# Shaping a minibinder against a ClpX-type ZB domain-containing protein

The target is a ClpX-type ZB domain-containing protein from Pseudomonadota.

Target sequence: MSNEHRSPPPPVIDAARVVSYAFVDDIPYCHVGSLFTDEAMIAQVPRLAIAVGLGAQPGPLVFHCDEEWISLGISDAETVEQAKQAIERIYPGVSERWIDTHVTLEEALAYYDSETAGLKCSFCGKRPFEVEGLIEAPAATICRSCVEEFYGDFQFDGEDEVGN

Starting binder sequence: QKNYFLRLVNKLIQIGKDKPKLYKVYLFYNDDTEEVKAYVLYKGKFTYYEGEEAREIYDQVMQ

Modelled complex:
Amino acid sequence: MSNEHRSPPPPVIDAARVVSYAFVDDIPYCHVGSLFTDEAMIAQVPRLAIAVGLGAQPGPLVFHCDEEWISLGISDAETVEQAKQAIERIYPGVSERWIDTHVTLEEALAYYDSETAGLKCSFCGKRPFEVEGLIEAPAATICRSCVEEFYGDFQFDGEDEVGN
Amino acid sequence: QKNYFLRLVNKLIQIGKDKPKLYKVYLFYNDDTEEVKAYVLYKGKFTYYEGEEAREIYDQVMQ
Repeated sequence: MSNEHRSPPPPVIDAARVVSYAFVDDIPYCHVGSLFTDEAMIAQVPRLAIAVGLGAQPGPLVFHCDEEWISLGISDAETVEQAKQAIERIYPGVSERWIDTHVTLEEALAYYDSETAGLKCSFCGKRPFEVEGLIEAPAATICRSCVEEFYGDFQFDGEDEVGN
Repeated sequence: QKNYFLRLVNKLIQIGKDKPKLYKVYLFYNDDTEEVKAYVLYKGKFTYYEGEEAREIYDQVMQ
């Protein structure tokens, strides 16, 4: 079977930079010591990606993906190595399958900007993951920090250019 | 025992149906501690929630 139909993941999944991935469609899915009940919260998937959030996140995420790298769910861990160990219990043998992407932050940001159509604050230039919130209008976008700064400017002690 | 609600999270990826790559909710529920964590993709930003905020998100999803 040729590997030409097994595409690598995109550099970014759901605002997280992919650092490692594995194909597991030919590994028997295992419920050894399963934390899943008969309600099976994570179903067997053909693709796994380990990623680190572009913004502040507690630790890496594992995206459990279909054959087109659409994330069907996540699991988390404190470290990449702990994530790999946890996945080995579910997909025995996956430890030999991890492929490092070597995606740089710059490459991830270029992909992220393309996927989000360059969404950023029109006033400070920061991306969504760098700010606390964005308000979009047809011609501009503003983040919470910029709103708060401008609101503070209108609340002058002793001088008020707007309310004189 | 740990409990993952990944199937329910996928139902919530439809919240931003015009921009599905910008909106998702992933929930974790820990059966042992009854703690909830949430990772929310909103307008292209992942935000981590825990405590009361994550519980509120969980309650809305699980209703």

All structures and binding outcomes here are computed predictions, not laboratory measurements.

## Strands 2 to 4 and the loop before strand 4

Engineered into the starting design, our first incumbent, K24F/L41F/K45E/Y48Q is predicted to loosen binding. In the incumbent, Lys24 and Lys45 form salt bridges with target Asp14 and Glu132, while Leu41 rests against target Asp14 and Tyr48 against target Pro58. The mutant cannot be placed reliably. Losing two charge pairs may hurt, but no single edit can be blamed.

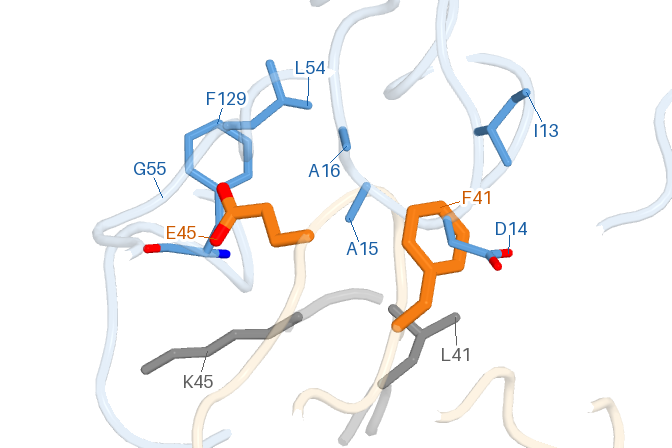
K45E and L41F laid onto the earlier pose near target Asp14 and Phe129, with old side chains gray, new ones orange and target residues blue. Each close-up shows one of several predicted models, with close polar atoms joined by dashes; the discussion ignores those that don't recur across predictions.

The mutant Y26W/G44F/K45Y/T47E is modelled as a looser binder than the incumbent. Binder Tyr26 hydrogen-bonds to target Asp14 and Ser71, and tryptophan is larger and lacks its hydroxyl. The other edits enlarge the binder's Gly44, remove its Lys45 salt bridge and replace its Thr47, which has no steady contact. With no trustworthy pose, the cause stays open.

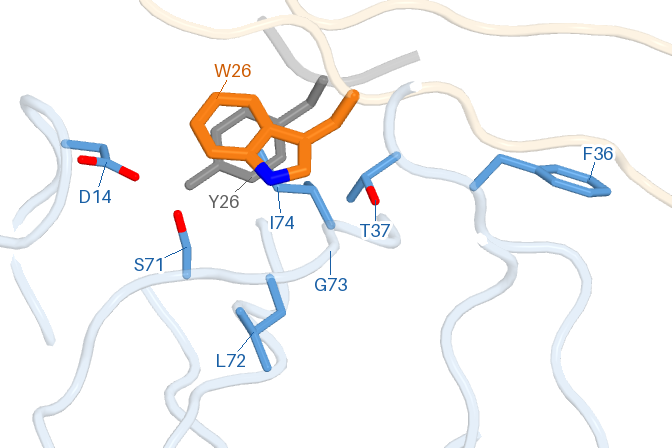
Y26W among target Asp14, Ser71, Gly73 and Ile74.

Judged against the incumbent, L41H confers little change in predicted binding and is not kept. Histidine lies against target Asp14 as leucine does. The pose shifts, and binder Lys24 trades its salt bridge for a hydrogen bond to target Ser71, one of several exchanges that may cancel out.

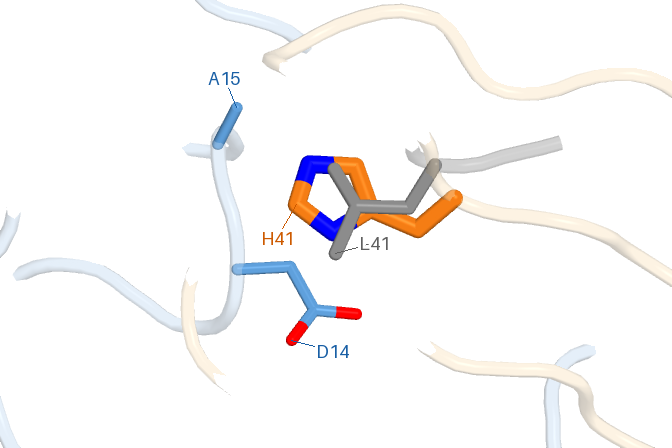
L41H beside target Asp14 and Ala15.

The modelled interface of K24R is about as good as the incumbent's, and lysine stays. In a shifted pose, arginine keeps the hydrogen bond to the backbone of target Ser71 but loses touch with target Asp14. That salt bridge therefore looks dispensable.

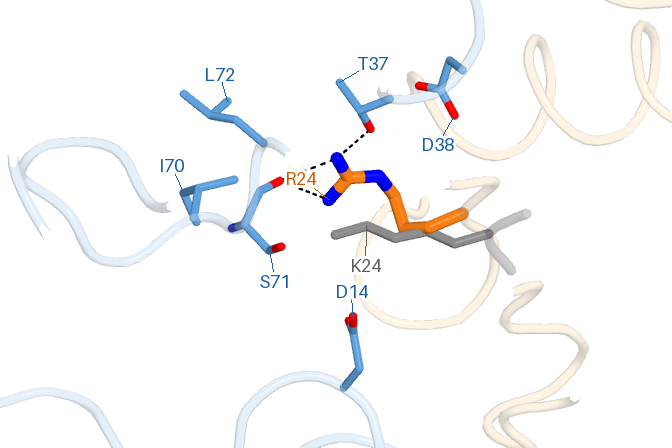
K24R near target Asp14, Ile70 and Ser71.

As for K45G, it is expected to bind about the same and is not adopted. Binder Lys45 lies along target Pro128 and Phe129, bonds to the backbone of target Val131 and pairs with target Glu132. Glycine only grazes this patch, and the pose shifts. A side chain can evidently make many contacts yet add little overall.

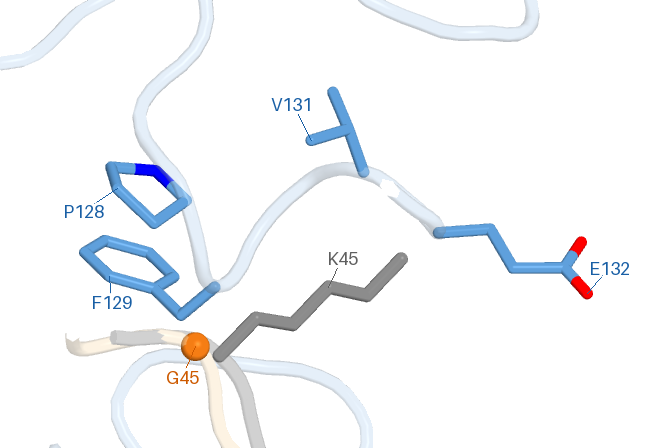
K45G beside target Pro128, Phe129, Val131 and Glu132.

Built into the incumbent, K43R roughly preserves predicted binding and is set aside. Lysine's hydrogen bond to the backbone of target Leu134 gives way to arginine's salt bridge with target Glu136, apparently an even trade.

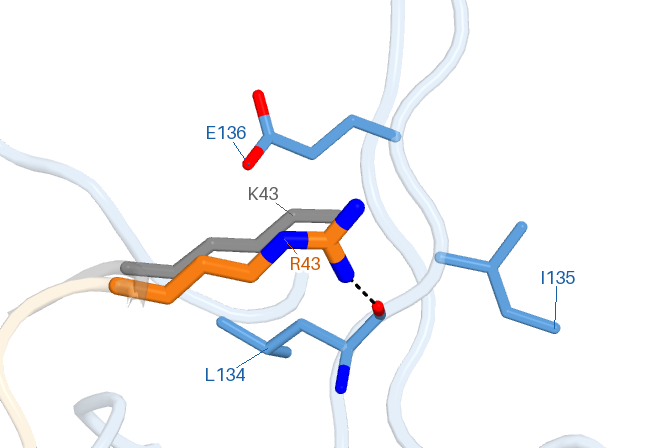
K43R near target Leu134, Ile135 and Glu136.

## Strands 1 and 4

L8S is modelled as a far tighter binder and becomes the incumbent. Binder Leu8, in strand 1, has no steady target contact, whereas Ser8 forms a backbone-to-backbone hydrogen bond with target Leu72. The pose shifts, bringing binder Phe5 onto target Ile74 and parting binder Lys21 from target Glu115. Because the new bond uses the main chain, the likely benefit is that a smaller side chain lets the strand approach.

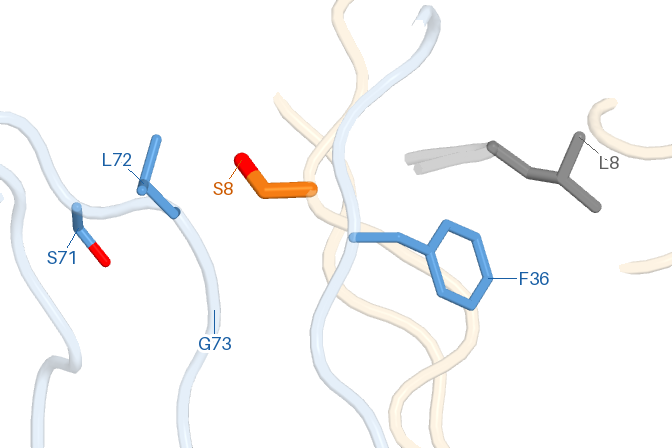
L8S near target Phe36, Leu72 and Gly73, with the old binder laid onto the new pose.

Compared with this incumbent, Y48I greatly diminishes predicted binding. Isoleucine still meets target Pro58, but binder Ser8 and Lys24 lose their hydrogen bonds to the target backbone, and binder Phe28 leaves target Ile74. Aromatic rings stack well on proline, so tyrosine may hold the binder at an angle that supports those other contacts.

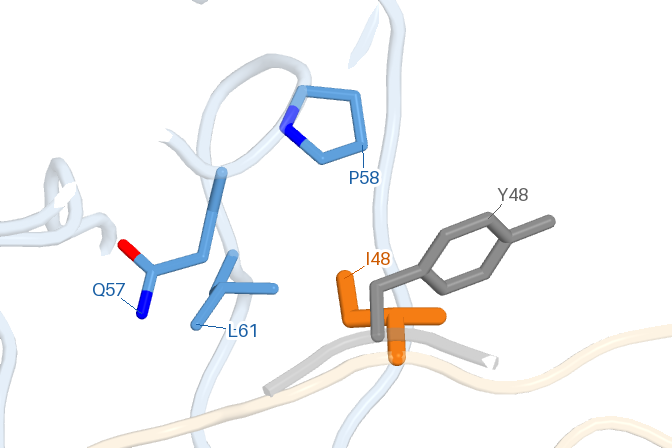
Y48I beside target Gln57, Pro58 and Leu61.

The computed interface of F5D is about equal to the incumbent's, so the edit is not taken. Binder Phe5 rests on target His64 and Ile74, while aspartate only brushes target Phe36. The ring's packing seems to be worth little.

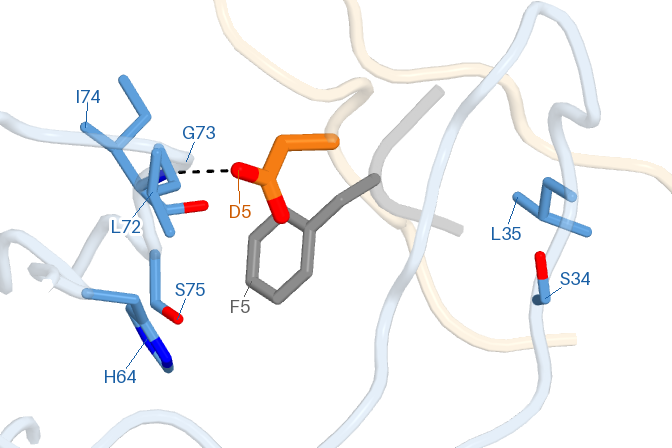
F5D near target Ser34, His64 and Ile74.

Take F5R/R7L/S8V/L41S next: it is predicted to bind about the same, and the incumbent stands. Binder Arg5 finds no steady partner, Leu7 only skims the target, and Val8 lacks serine's backbone bond. Binder Ser41 gains a hydrogen bond to target Asp14, which might compensate, though the effects cannot be separated.

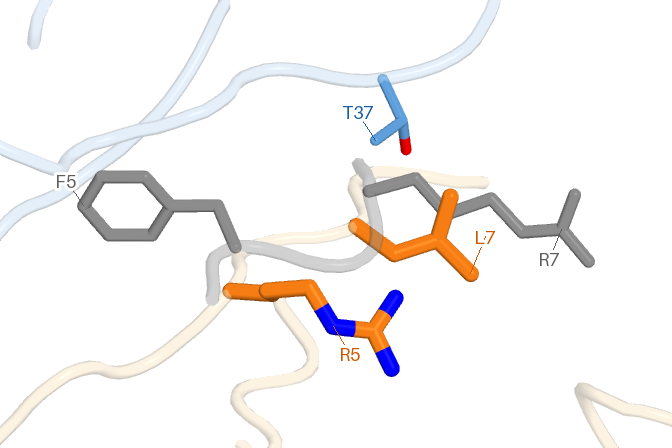
F5R and R7L near target Thr37, with the old binder laid onto the new pose.

## Packing side chains and the loop glycine

Introduced into the incumbent, N10T/Y39I/L41E/Y48H is predicted to loosen binding sharply. Binder Asn10 has no steady contact by now, but binder Tyr39 lies against target Pro58, Leu61 and Ile74 and hydrogen-bonds to target Asp76. The mutant removes that tyrosine, replaces binder Tyr48 and puts an acid where binder Leu41 faces target Asp14. Any of these could hurt, and no dependable pose emerges.

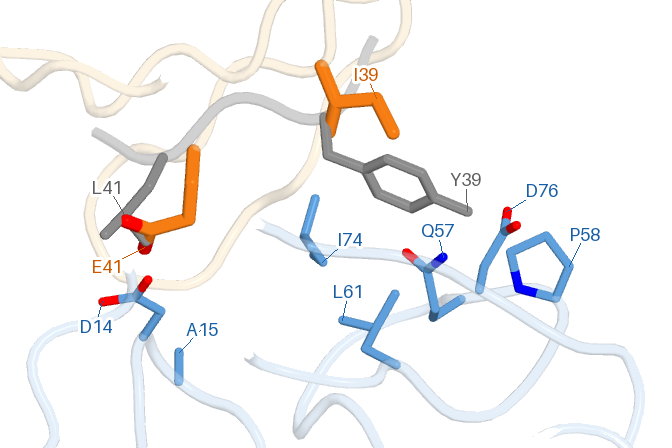
Y39I and L41E among target Asp14, Leu61, Ile74 and Asp76.

F46H comes out as a looser binder than the incumbent in the model. Binder Phe46 touches target Leu61 and bonds through its backbone to target Gln57. Histidine instead bonds to the backbone of target Asp14 and meets target Phe63. A polar ring may suit this partly hydrophobic spot less well.

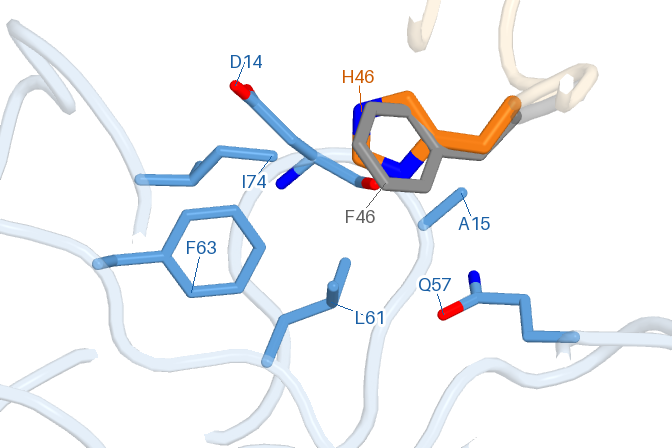
F46H among target Asp14, Gln57, Leu61 and Phe63.

Judged against the incumbent, F5E leaves predicted binding about level and is dropped. Glutamate replaces the ring's packing on target His64 and Ile74 with glancing contacts, again suggesting a tolerant position.

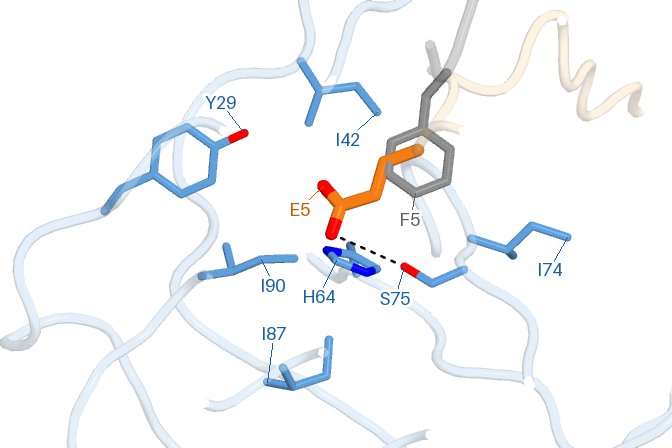
F5E near target Ile42, His64, Ile74 and Ser75.

The predicted interface of Y4R/L6R/K37S/K43Q is worse than the incumbent's. Binder Tyr4 hardly reaches the target, but the other edits remove Leu6 from target Phe36, break the salt bridge from Lys37 to target Asp76, and reduce the one from Lys43 to target Glu136 to a hydrogen bond. Lost packing and lost charge pairing are both plausible causes.

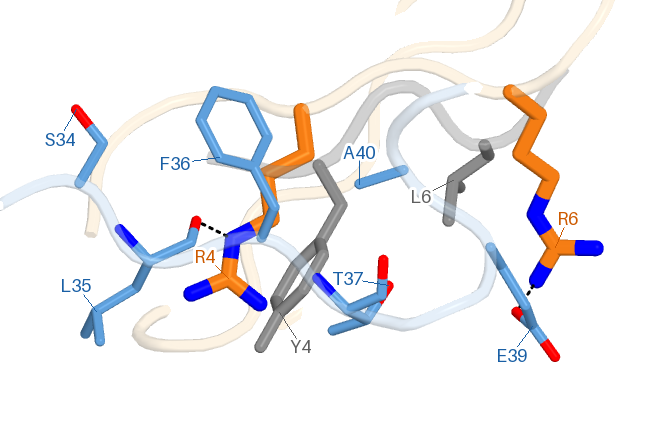
L6R and Y4R near target Ser34, Phe36 and Ala40.

As for G44R, it is expected to bind worse. The backbone hydrogen bond to target Tyr112 survives, and arginine adds packing on target Tyr112 and Thr116, so the contacts do not explain the loss. Perhaps the loop needs a conformation that comes easily to glycine.

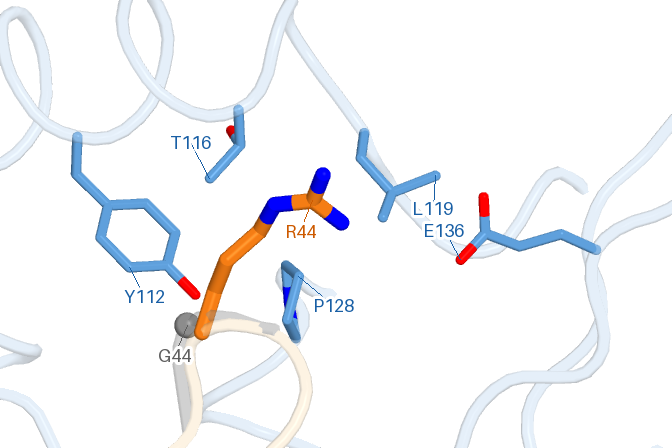
G44R beside target Tyr112, Thr116 and Leu119.

## Strand 2, the amino-terminal end and strand 4

Engineered into the incumbent, F28I tightens predicted binding and is carried forward with L8S. Both side chains contact target Ile74, Ser75 and Asp76, and the only gain is binder Tyr26 reaching target Phe63. The contacts explain little, but β-branched isoleucine favors strands and may fit more snugly.

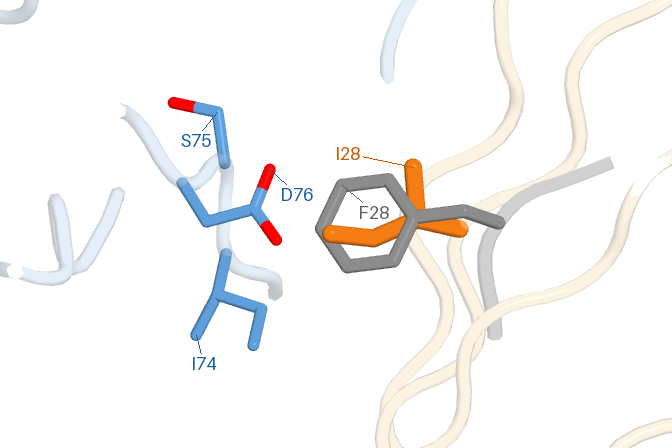
F28I against target Ile74, Ser75 and Asp76.

F5D, tried on this new background, is modelled as a tighter binder and is kept. Binder Phe5 by now rests on target Phe36, whereas aspartate hydrogen-bonds to the backbone of target Ser34. Binder Leu6 and Ser8 gain backbone-to-backbone bonds with target Ser34 and Phe36, and binder Arg7 settles against the latter. This looks like strand pairing. The same edit is neutral before F28I, so its value depends on context.

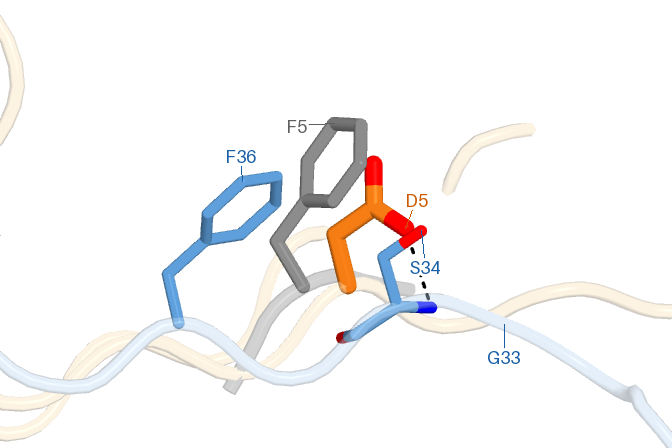
F5D beside target Gly33, Ser34 and Phe36.

Set against the incumbent, Q1S/D31L/K45Q/F46L improves predicted binding, and all its edits are kept. Binder Ser1 reaches target Arg89, while binder Leu31, like the aspartate before it, has no steady contact. Binder Gln45 gives up the salt bridge to target Glu132 but bonds to the backbones of target Pro128 and Val131. Binder Leu46 loses the ring's packing and gains a backbone bond to target Gln57. The credit belongs to the set.

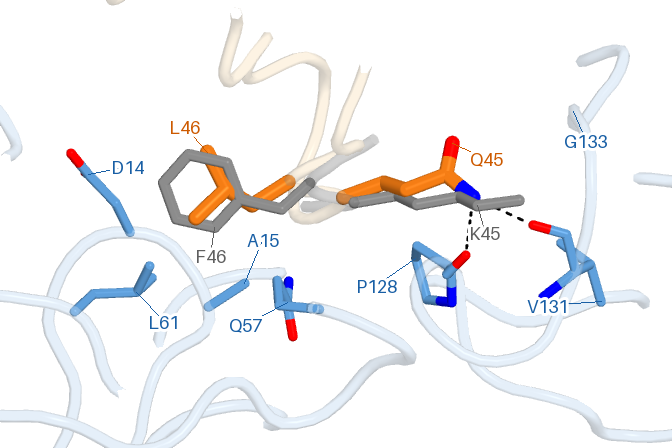
F46L and K45Q near target Gln57, Leu61, Pro128 and Val131.

The modelled interface of K2S is on par with the incumbent's, and lysine stays. Binder Lys2 only grazes target Val32 and serine has no steady contact, so little seems to be at stake.

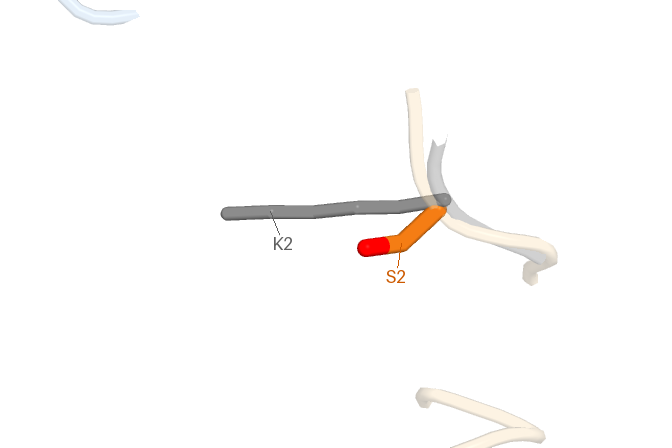
K2S, with no target residue close enough to be drawn.

## The interface as a whole

The best design carries Q1S/F5D/L8S/F28I/D31L/K45Q/F46L and is predicted to bind far better than the start, with a confidently modelled interface.

Final sequence: SKNYDLRSVNKLIQIGKDKPKLYKVYLIYNLDTEEVKAYVLYKGQLTYYEGEEAREIYDQVMQ

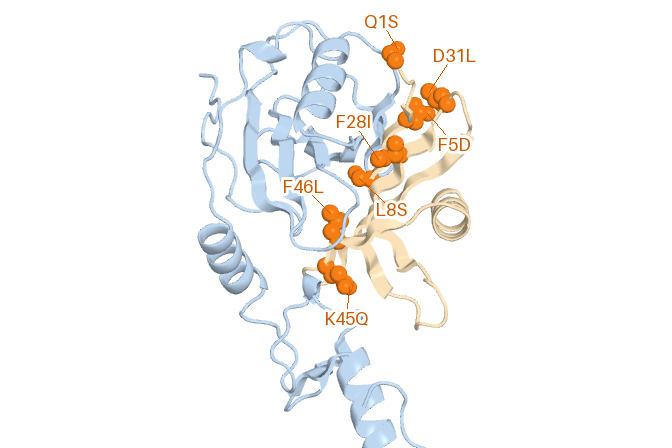
The final complex, with the target pale blue, the binder pale orange and side chains that differ from the start as orange spheres.

The predictions favor a binder whose first strand pairs with the target backbone from Ser34 to Asp38. Serine in place of leucine at binder position 8 gives the largest gain. Isoleucine at 28, against target Ile74 and Ser75, adds to it, and aspartate at 5 helps once both are present.

They also favor tyrosine at binder position 48 against target Pro58, glycine at 44, and a nonpolar side chain at 46. Binder Tyr26 and Tyr39 combine packing with hydrogen bonds to target Asp14 and Asp76, binder Leu6 adds hydrophobic contact, and binder Lys37 and Lys43 pair with target Asp76 and Glu136. These look worth keeping, though the losses there come only from combined edits.

Binder positions 2, 24, 41 and 45 tolerate the single edits tried. The predictions argue against leucine at 8, arginine at 44, histidine at 46 and isoleucine at 48.